The helix-turn-helix transcriptional regulator from Prevotellaceae, of which the sequence studied may be a single domain, presents a binder with a mixed surface. A greasy strip formed by L4, I8, I11, L12, L15, F34, L37 and I41 is bordered by polar and charged residues, among them R18, E29, Q30, K44 and E45. A binder must therefore bury hydrophobic side chains without leaving charges unsatisfied at the edges. All structures and all outcomes described here were computed; no binding was measured.

Target sequence: MGVLLKSIRKILVELIDRIDSGECATTDEQERMFLDLCTMIADKERRVSKYEACRYLNMSRAKFDRYVSEGRIPHGRKSPGFKELSWSLAELDSCKLNKC

The starting minibinder, of 83 residues, laid its second helix along the strip, with L22, V25, F26, L29 and M32 among its contacts. F14 and T17 in helix 1 met Q30 of the target, the loop residue E62 formed a salt bridge with the target's R18, and helix 4 contributed E74, I78 and R82.

Starting binder sequence: SMSEEEKLRKLKKFAATLSPPLRKVFALLLIMLAVVNAGSMSPEEFERYLAAAREIAEGSDELSEEELDELIREAREIARRRQ

Backbone model:
Amino acid sequence: MGVLLKSIRKILVELIDRIDSGECATTDEQERMFLDLCTMIADKERRVSKYEACRYLNMSRAKFDRYVSEGRIPHGRKSPGFKELSWSLAELDSCKLNKC
Amino acid sequence: SMSEEEKLRKLKKFAATLSPPLRKVFALLLIMLAVVNAGSMSPEEFERYLAAAREIAEGSDELSEEELDELIREAREIARRRQ
Repeated sequence: MGVLLKSIRKILVELIDRIDSGECATTDEQERMFLDLCTMIADKERRVSKYEACRYLNMSRAKFDRYVSEGRIPHGRKSPGFKELSWSLAELDSCKLNKC
Repeated sequence: SMSEEEKLRKLKKFAATLSPPLRKVFALLLIMLAVVNAGSMSPEEFERYLAAAREIAEGSDELSEEELDELIREAREIARRRQ
């Protein structure tokens, strides 16, 4: 999660330096594919409020809070743009209605 | 619609058109894609994505076997919690 993202960030920074130096180049098709992949990942990493999370999982706040306390749903995190805790859609997918 | 095997085959074929540094980036993005979707795919599907990413990355010479093993171990740990 955080460790994986840090490792990937390091490798991407090294690649950016090579692209900026002209060592490698991309075609329009390659750029589009990379953009599509990044967009799909970003959509799943989008943070949502508890209200939105409850709607996404189709459960009450009381049930959501209980599942967090039981570890069925990860503990929320503070993030920029949120007054309270937030969750990613990737985190919430692990506790779909059928699984919880 | 296209099977998961066909999707992965096409992704590998696309990766073969990439220069080695871009193959490394593409492999990392596939690992991330598998991780963020782990809660909505079977363990078997997840492992097929990791296997494809490993194959692509090993063909690049830009990522050591040790670095790749560490990334894959971390990806599996995250996926285990979500499956």

The first variant, F14→L/E74→T/R82→W, was predicted to be strongly deleterious, and the starting design remained the parent sequence. F14 had rested on Q30 and M33 of the target, E74 on V3 and L4, and R82 on A90. The variant gave no reliably placed complex, so its new contacts could not be read. Both helix 4 replacements removed a charge, which may have contributed, but the three effects cannot be separated.

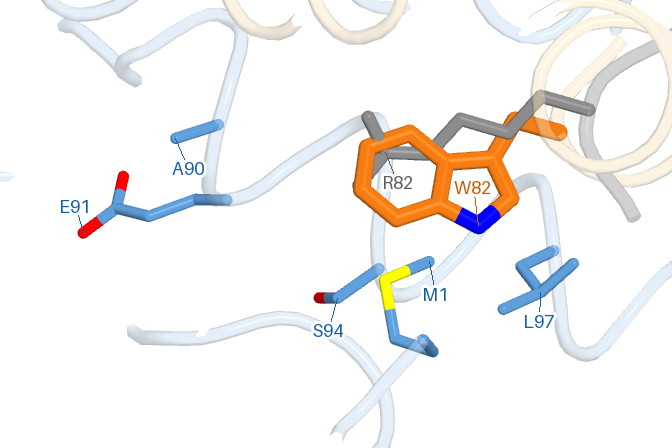
Close-up of R82→W, with the old side chain in gray, the new one in orange and target residues including M1, A90, E91 and S94 in blue. Throughout, dashed lines are the polar contacts of just the one model drawn; some don't hold up in repeat predictions, and the text doesn't count them.

L28→Y/M32→A/L33→R followed, and this variant outperformed the parent sequence in silico; all three replacements were carried forward. Y28 kept the contact with the target's I11 and added S7. A32 kept I8 and I41 but gave up L4 and L5, while R33 kept M40 and lost I41. Tyrosine, both aromatic and polar, plausibly suits a spot between I11 and S7, although the gain belongs to the set as a whole.

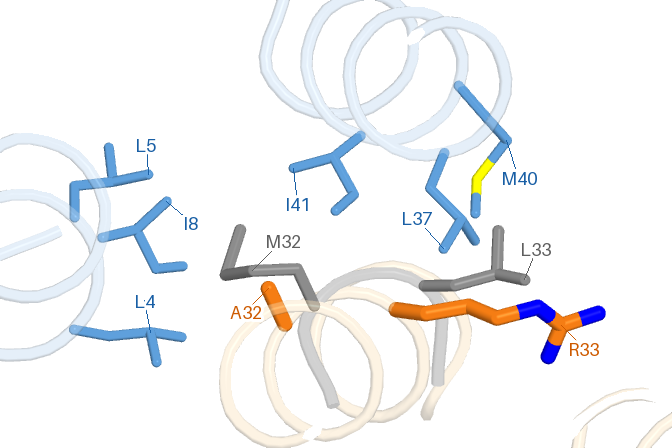
Close-up of M32→A and L33→R, with target residues L4, L5, I8, L37, M40 and I41.

The next variant carried K12→E/I31→V/L63→I/I72→M. It too was predicted to be beneficial and became the parent sequence. The contacts do not explain why: only I31 had come near the target, grazing L4, and none of the four new side chains touched it steadily. Elsewhere, a salt bridge from K24 to the target's E14 disappeared, as did the contacts of A32 with I8 and L71 with L4.

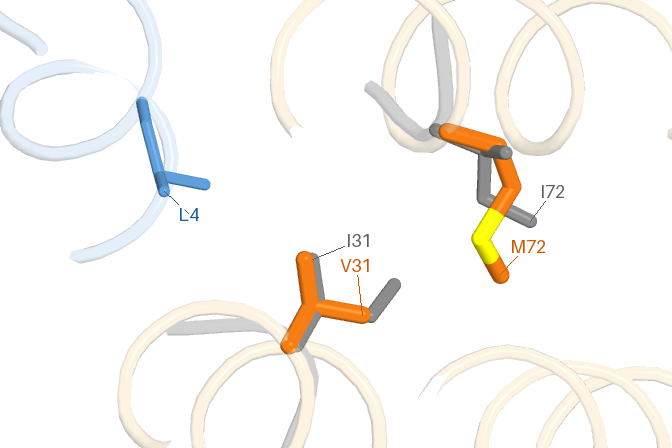
Close-up of I31→V and I72→M, with target residue L4.

With F14→E/E74→I/R82→N, the prediction was strongly deleterious, and none of the three was retained. In the parent sequence F14 lay against Q30 and M33, the side chain of E74 hydrogen-bonded to the backbone of L4, and R82 paired with the target's E45. No trustworthy pose emerged for the variant. A negative charge in place of F14 would probably sit poorly beside M33, and asparagine cannot replace the salt bridge to E45.

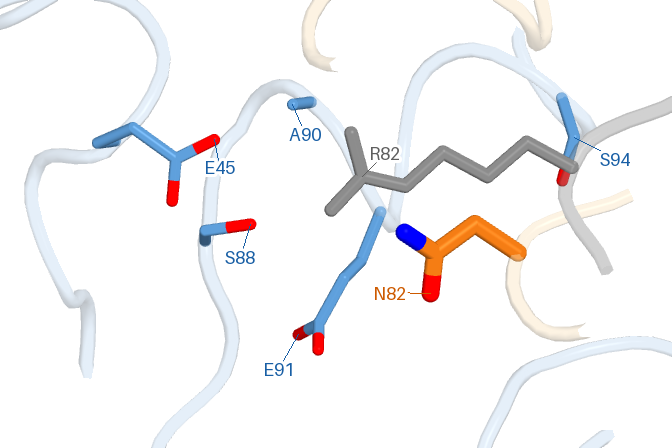
Close-up of R82→N, laid onto the parent's pose, with target residues E45, S88, A90, E91 and S94.

L22→G/F26→A/N37→K/E62→D was likewise predicted to be strongly deleterious, leaving the parent sequence unchanged. L22 had covered L15, T26 and F34, and F26 had covered F34 and L37; N37 only brushed M40 and K44, and E62 paired with R18. The complex could no longer be placed with confidence. The loss of two large hydrophobic side chains from the strip offers a reasonable, though unisolated, explanation.

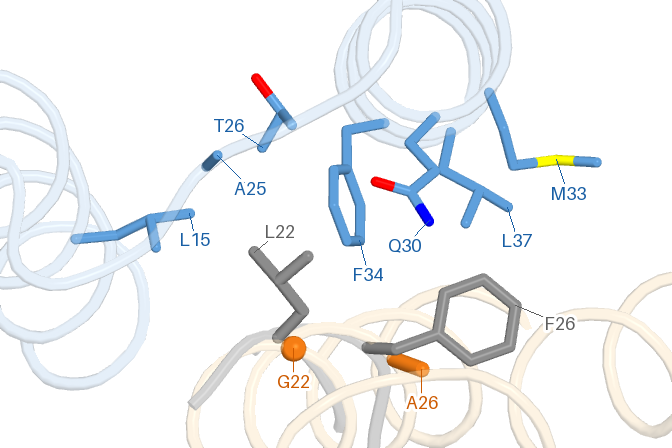
Close-up of L22→G and F26→A, laid onto the parent's pose, with target residues including L15, T26, F34 and L37.

T17→S/E74→L, a smaller change, also underperformed by a wide margin in silico and was not kept. T17 had made a hydrogen bond to Q30 through its own backbone, which serine could in principle also make. E74 had contacted V3 and L4 and bonded to the backbone of L4; leucine has no polar group with which to keep that bond. This may explain part of the loss, but the variant's pose was too uncertain to confirm it.

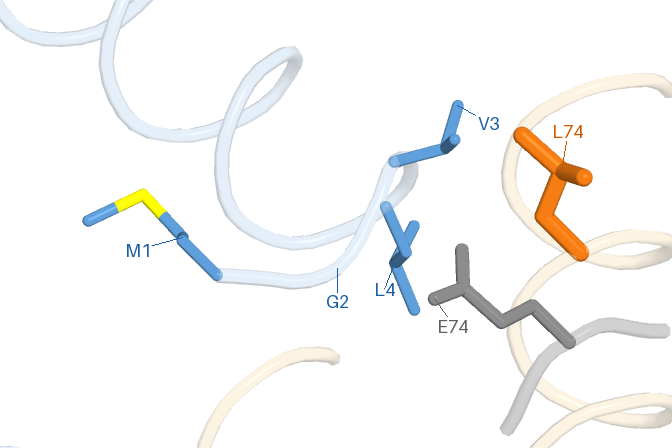
Close-up of E74→L, with target residues M1, G2, V3 and L4.

L29→F/R82→E was predicted to be strongly deleterious, so L29 and R82 stayed. L29 had nestled against F34, L37 and C38 of the target, while R82 had contacted A90 and paired with E45. Glutamate at position 82 would be expected to repel E45 rather than attract it. Whether phenylalanine was also too bulky at position 29 cannot be told from a variant without a dependable pose.

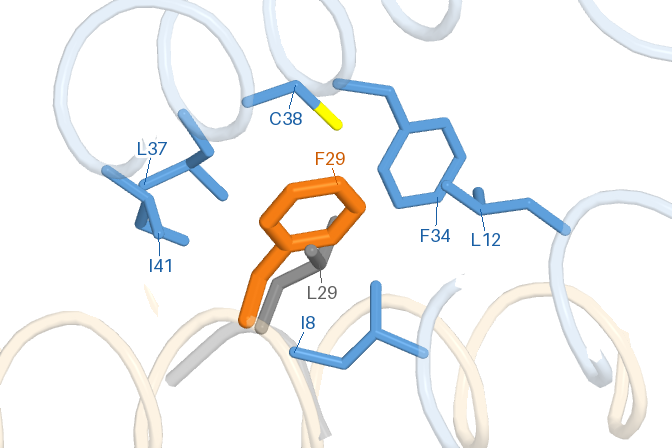
Close-up of L29→F, laid onto the parent's pose, with target residues I8, L12, F34, L37, C38 and I41.

L11→Q/Y49→F was predicted to be beneficial, and both replacements entered the parent sequence. L11 had touched M33 and Q11 did not; position 49 made no steady contact before or after. F14 now reached F34 as well, and R33 reached L37, whereas E74 lost its steady contacts with V3 and L4 and its hydrogen bond. The additions around F34 and L37 may have outweighed those losses, but this is only an inference.

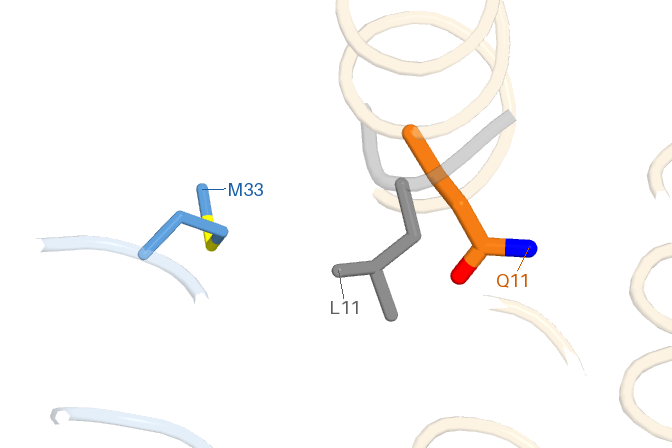
Close-up of L11→Q, with target residue M33.

F14→L/Y28→Q was predicted to be deleterious, though less severely than many of the variants before it, and was set aside. L14 kept Q30 and M33 and gained E29, but lost F34. Q28 held only I11, where Y28 had also met S7 and I8. Both replacements removed an aromatic ring from a largely hydrophobic surface, a plausible cause that new contacts from Q11, L22 and V25 did not offset.

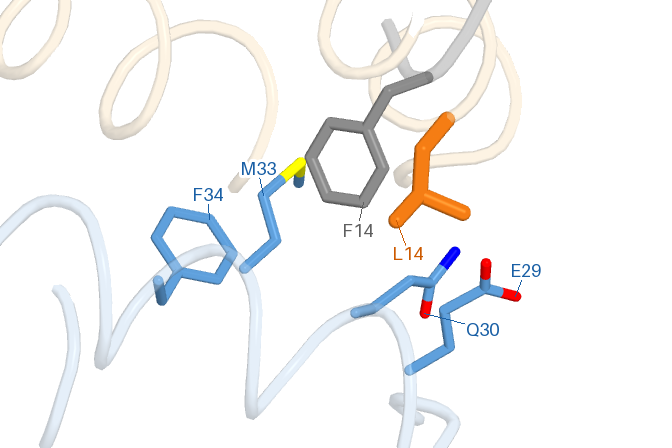
Close-up of F14→L, with target residues E29, Q30, M33 and F34.

In F14→P/L18→I/Y28→H, the same two aromatic positions changed again, together with a loop residue. The variant was predicted to be strongly deleterious, and the parent sequence stood. F14 had contacted Q30, M33 and F34, L18 had contacted Q30 and F34, and Y28 had contacted S7, I8 and I11. No firm pose was obtained. Proline is generally disfavored within helices, so P14 may have disturbed helix 1 itself.

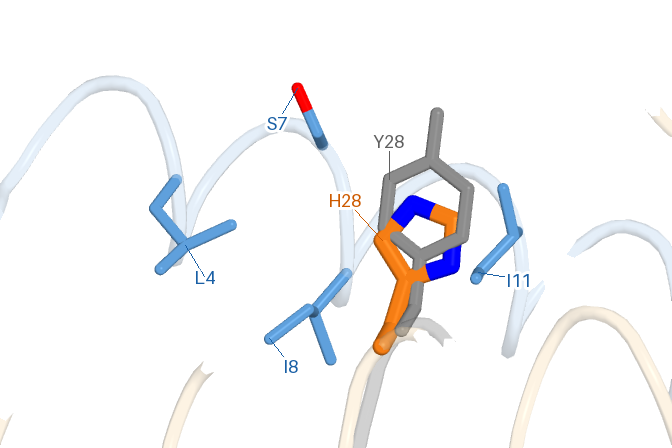
Close-up of Y28→H, laid onto the parent's pose, with target residues L4, S7, I8 and I11.

F14→Y/P21→Y/K24→I/F26→M was predicted to be strongly deleterious and contributed nothing to the parent sequence. Besides F14, it altered P21, which lay against R18 and C24; K24, which only grazed I11; and F26, which covered F34 and L37. The binding pose became unreliable. Methionine is hydrophobic but lacks the ring of F26, a possible cost, although four simultaneous changes prevent any assignment.

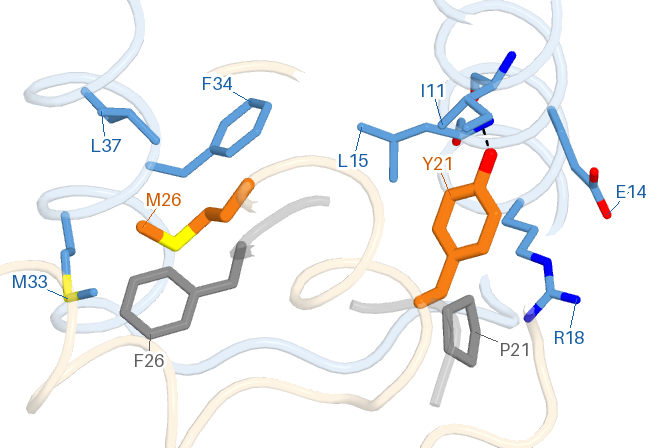
Close-up of P21→Y and F26→M, with target residues including R18, M33, F34 and L37.

A32→M/R33→L restored the starting residues at both positions, and it was predicted to be deleterious; A32 and R33 were kept. M32 regained a broad set of contacts with M1, L4, L5, I8 and I41, and L33 exchanged L37 for I41. F14, however, lost F34, and V36 lost M40. More hydrophobic contact did not bring a better prediction here, and the contacts alone do not settle why.

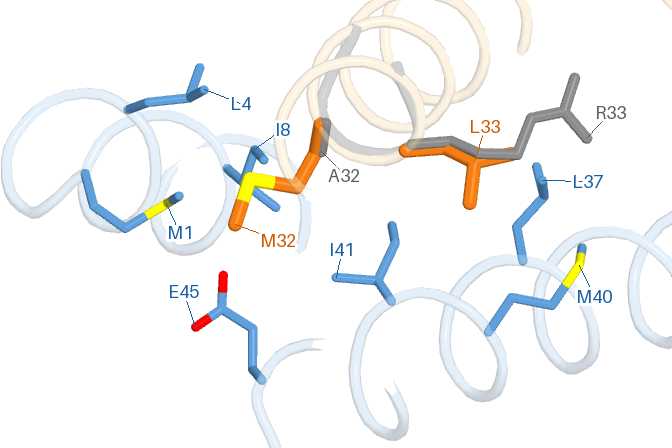
Close-up of A32→M and R33→L, with target residues including L4, I8, M40 and I41.

L22→A/F26→A/A32→L/N37→A was predicted to be strongly deleterious, and all four parent residues remained. L22 had spanned L15, C24, T26 and F34, F26 had covered F34 and L37, and A32 had met I41, while N37 merely skimmed M40 and K44. The pose could not be trusted. Shrinking both L22 and F26 probably left the strip poorly filled, as their earlier joint replacement had also suggested.

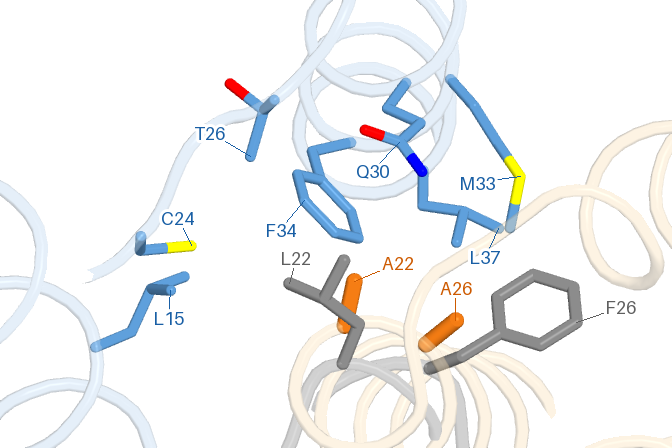
Close-up of L22→A and F26→A, with target residues including L15, T26, F34 and L37.

G39→M/E62→D/R82→W was also predicted to be strongly deleterious, and was discarded. G39 lay close to D93 and S94 without firm contact, E62 formed its salt bridge with R18, and R82 rested on A90. No secure pose was found. Aspartate keeps the charge of E62 but is shorter, so it may reach R18 less well; tryptophan, for its part, removed the positive charge at position 82.

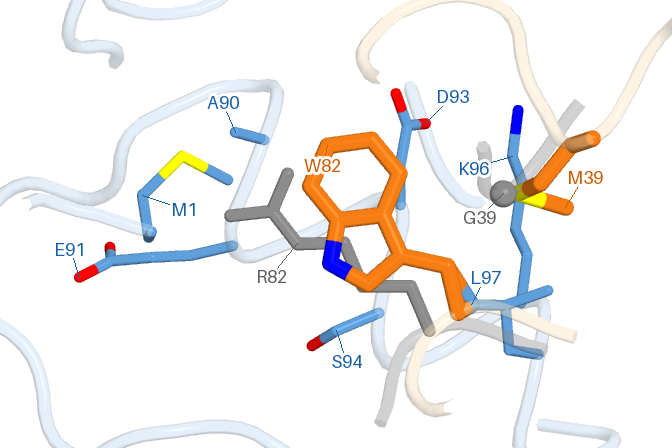
Close-up of R82→W and G39→M, with target residues including A90, E91, D93 and S94.

F14→Y/V25→L/L71→N was predicted to be strongly deleterious, despite a confident pose rich in contacts; the parent sequence was unchanged. Y14 hydrogen-bonded to the backbone of E29 and Q30 but lost F34. L25 added I11 and L12 to the contacts of V25, and N71 bonded to S7 and to the backbone of L4. Among the losses were L22 with T26 and V35 with L4. The contacts do not account for so large a drop.

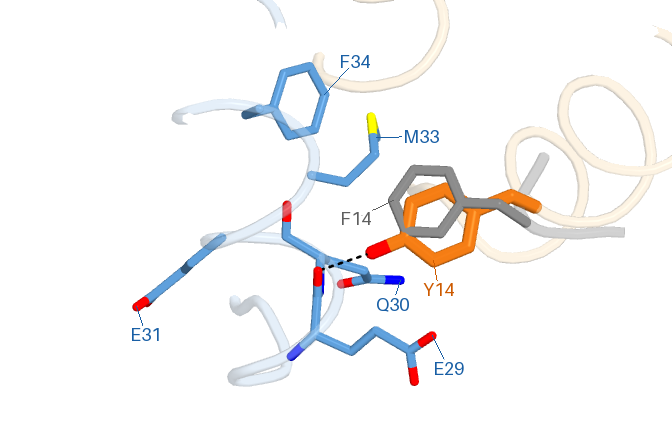
Close-up of F14→Y, with target residues E29, Q30, E31, M33 and F34.

The last variant, R33→Y/E74→L, was predicted to be strongly deleterious and was not adopted. Y33 kept both L37 and M40, and L74 rested on V3 and L4, which E74 had only grazed. Lost were the contacts of F14 with F34, Y28 with S7, and R82 with A90. Both replacements removed a charge, which may matter more than the hydrophobic contact retained, but neither was tested alone.

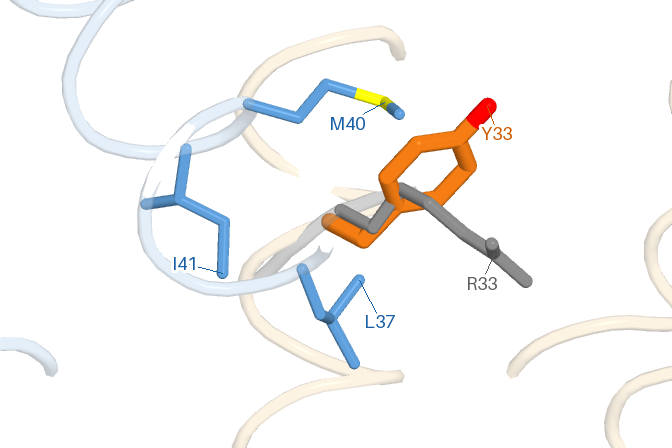
Close-up of R33→Y, with target residues L37, M40 and I41.

The best design was therefore the parent sequence that had stood since L11→Q/Y49→F. It combined those two replacements with L28→Y/M32→A/L33→R and K12→E/I31→V/L63→I/I72→M, and it was predicted to be far better than the starting design.

Final binder sequence: SMSEEEKLRKQEKFAATLSPPLRKVFAYLLVARAVVNAGSMSPEEFERFLAAAREIAEGSDEISEEELDELMREAREIARRRQ

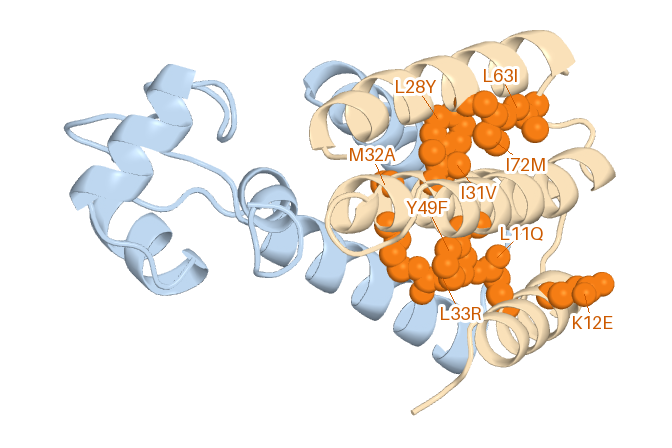
The whole final complex, with the target in pale blue, the binder in pale orange and the side chains that differ from the start as orange spheres.

Taken together, the predictions favor a binder that fills the strip around L15, F34, L37 and I41 with large hydrophobic side chains from helix 2, notably L22, F26 and L29. Every variant that changed one of these fared much worse, though always in company with other replacements. They also favor phenylalanine at position 14, against Q30, M33 and F34: leucine, tyrosine, glutamate and proline all accompanied losses. Tyrosine at position 28, near S7, I8 and I11, appeared in the better designs, and glutamine and histidine did not. At positions 32 and 33, alanine with arginine was preferred to methionine with leucine, a warning against adding hydrophobic bulk for its own sake.

At the edges, the predictions favor keeping E62 opposite R18, a positive charge at position 82 near A90 and E45, and glutamate at position 74, even though its contacts with V3 and L4 were weak in the final design. What to avoid, on this evidence, is trimming the hydrophobic side chains of helix 2 or exchanging these edge charges for neutral or opposite ones. Since no replacement was tested alone, each of these preferences remains provisional.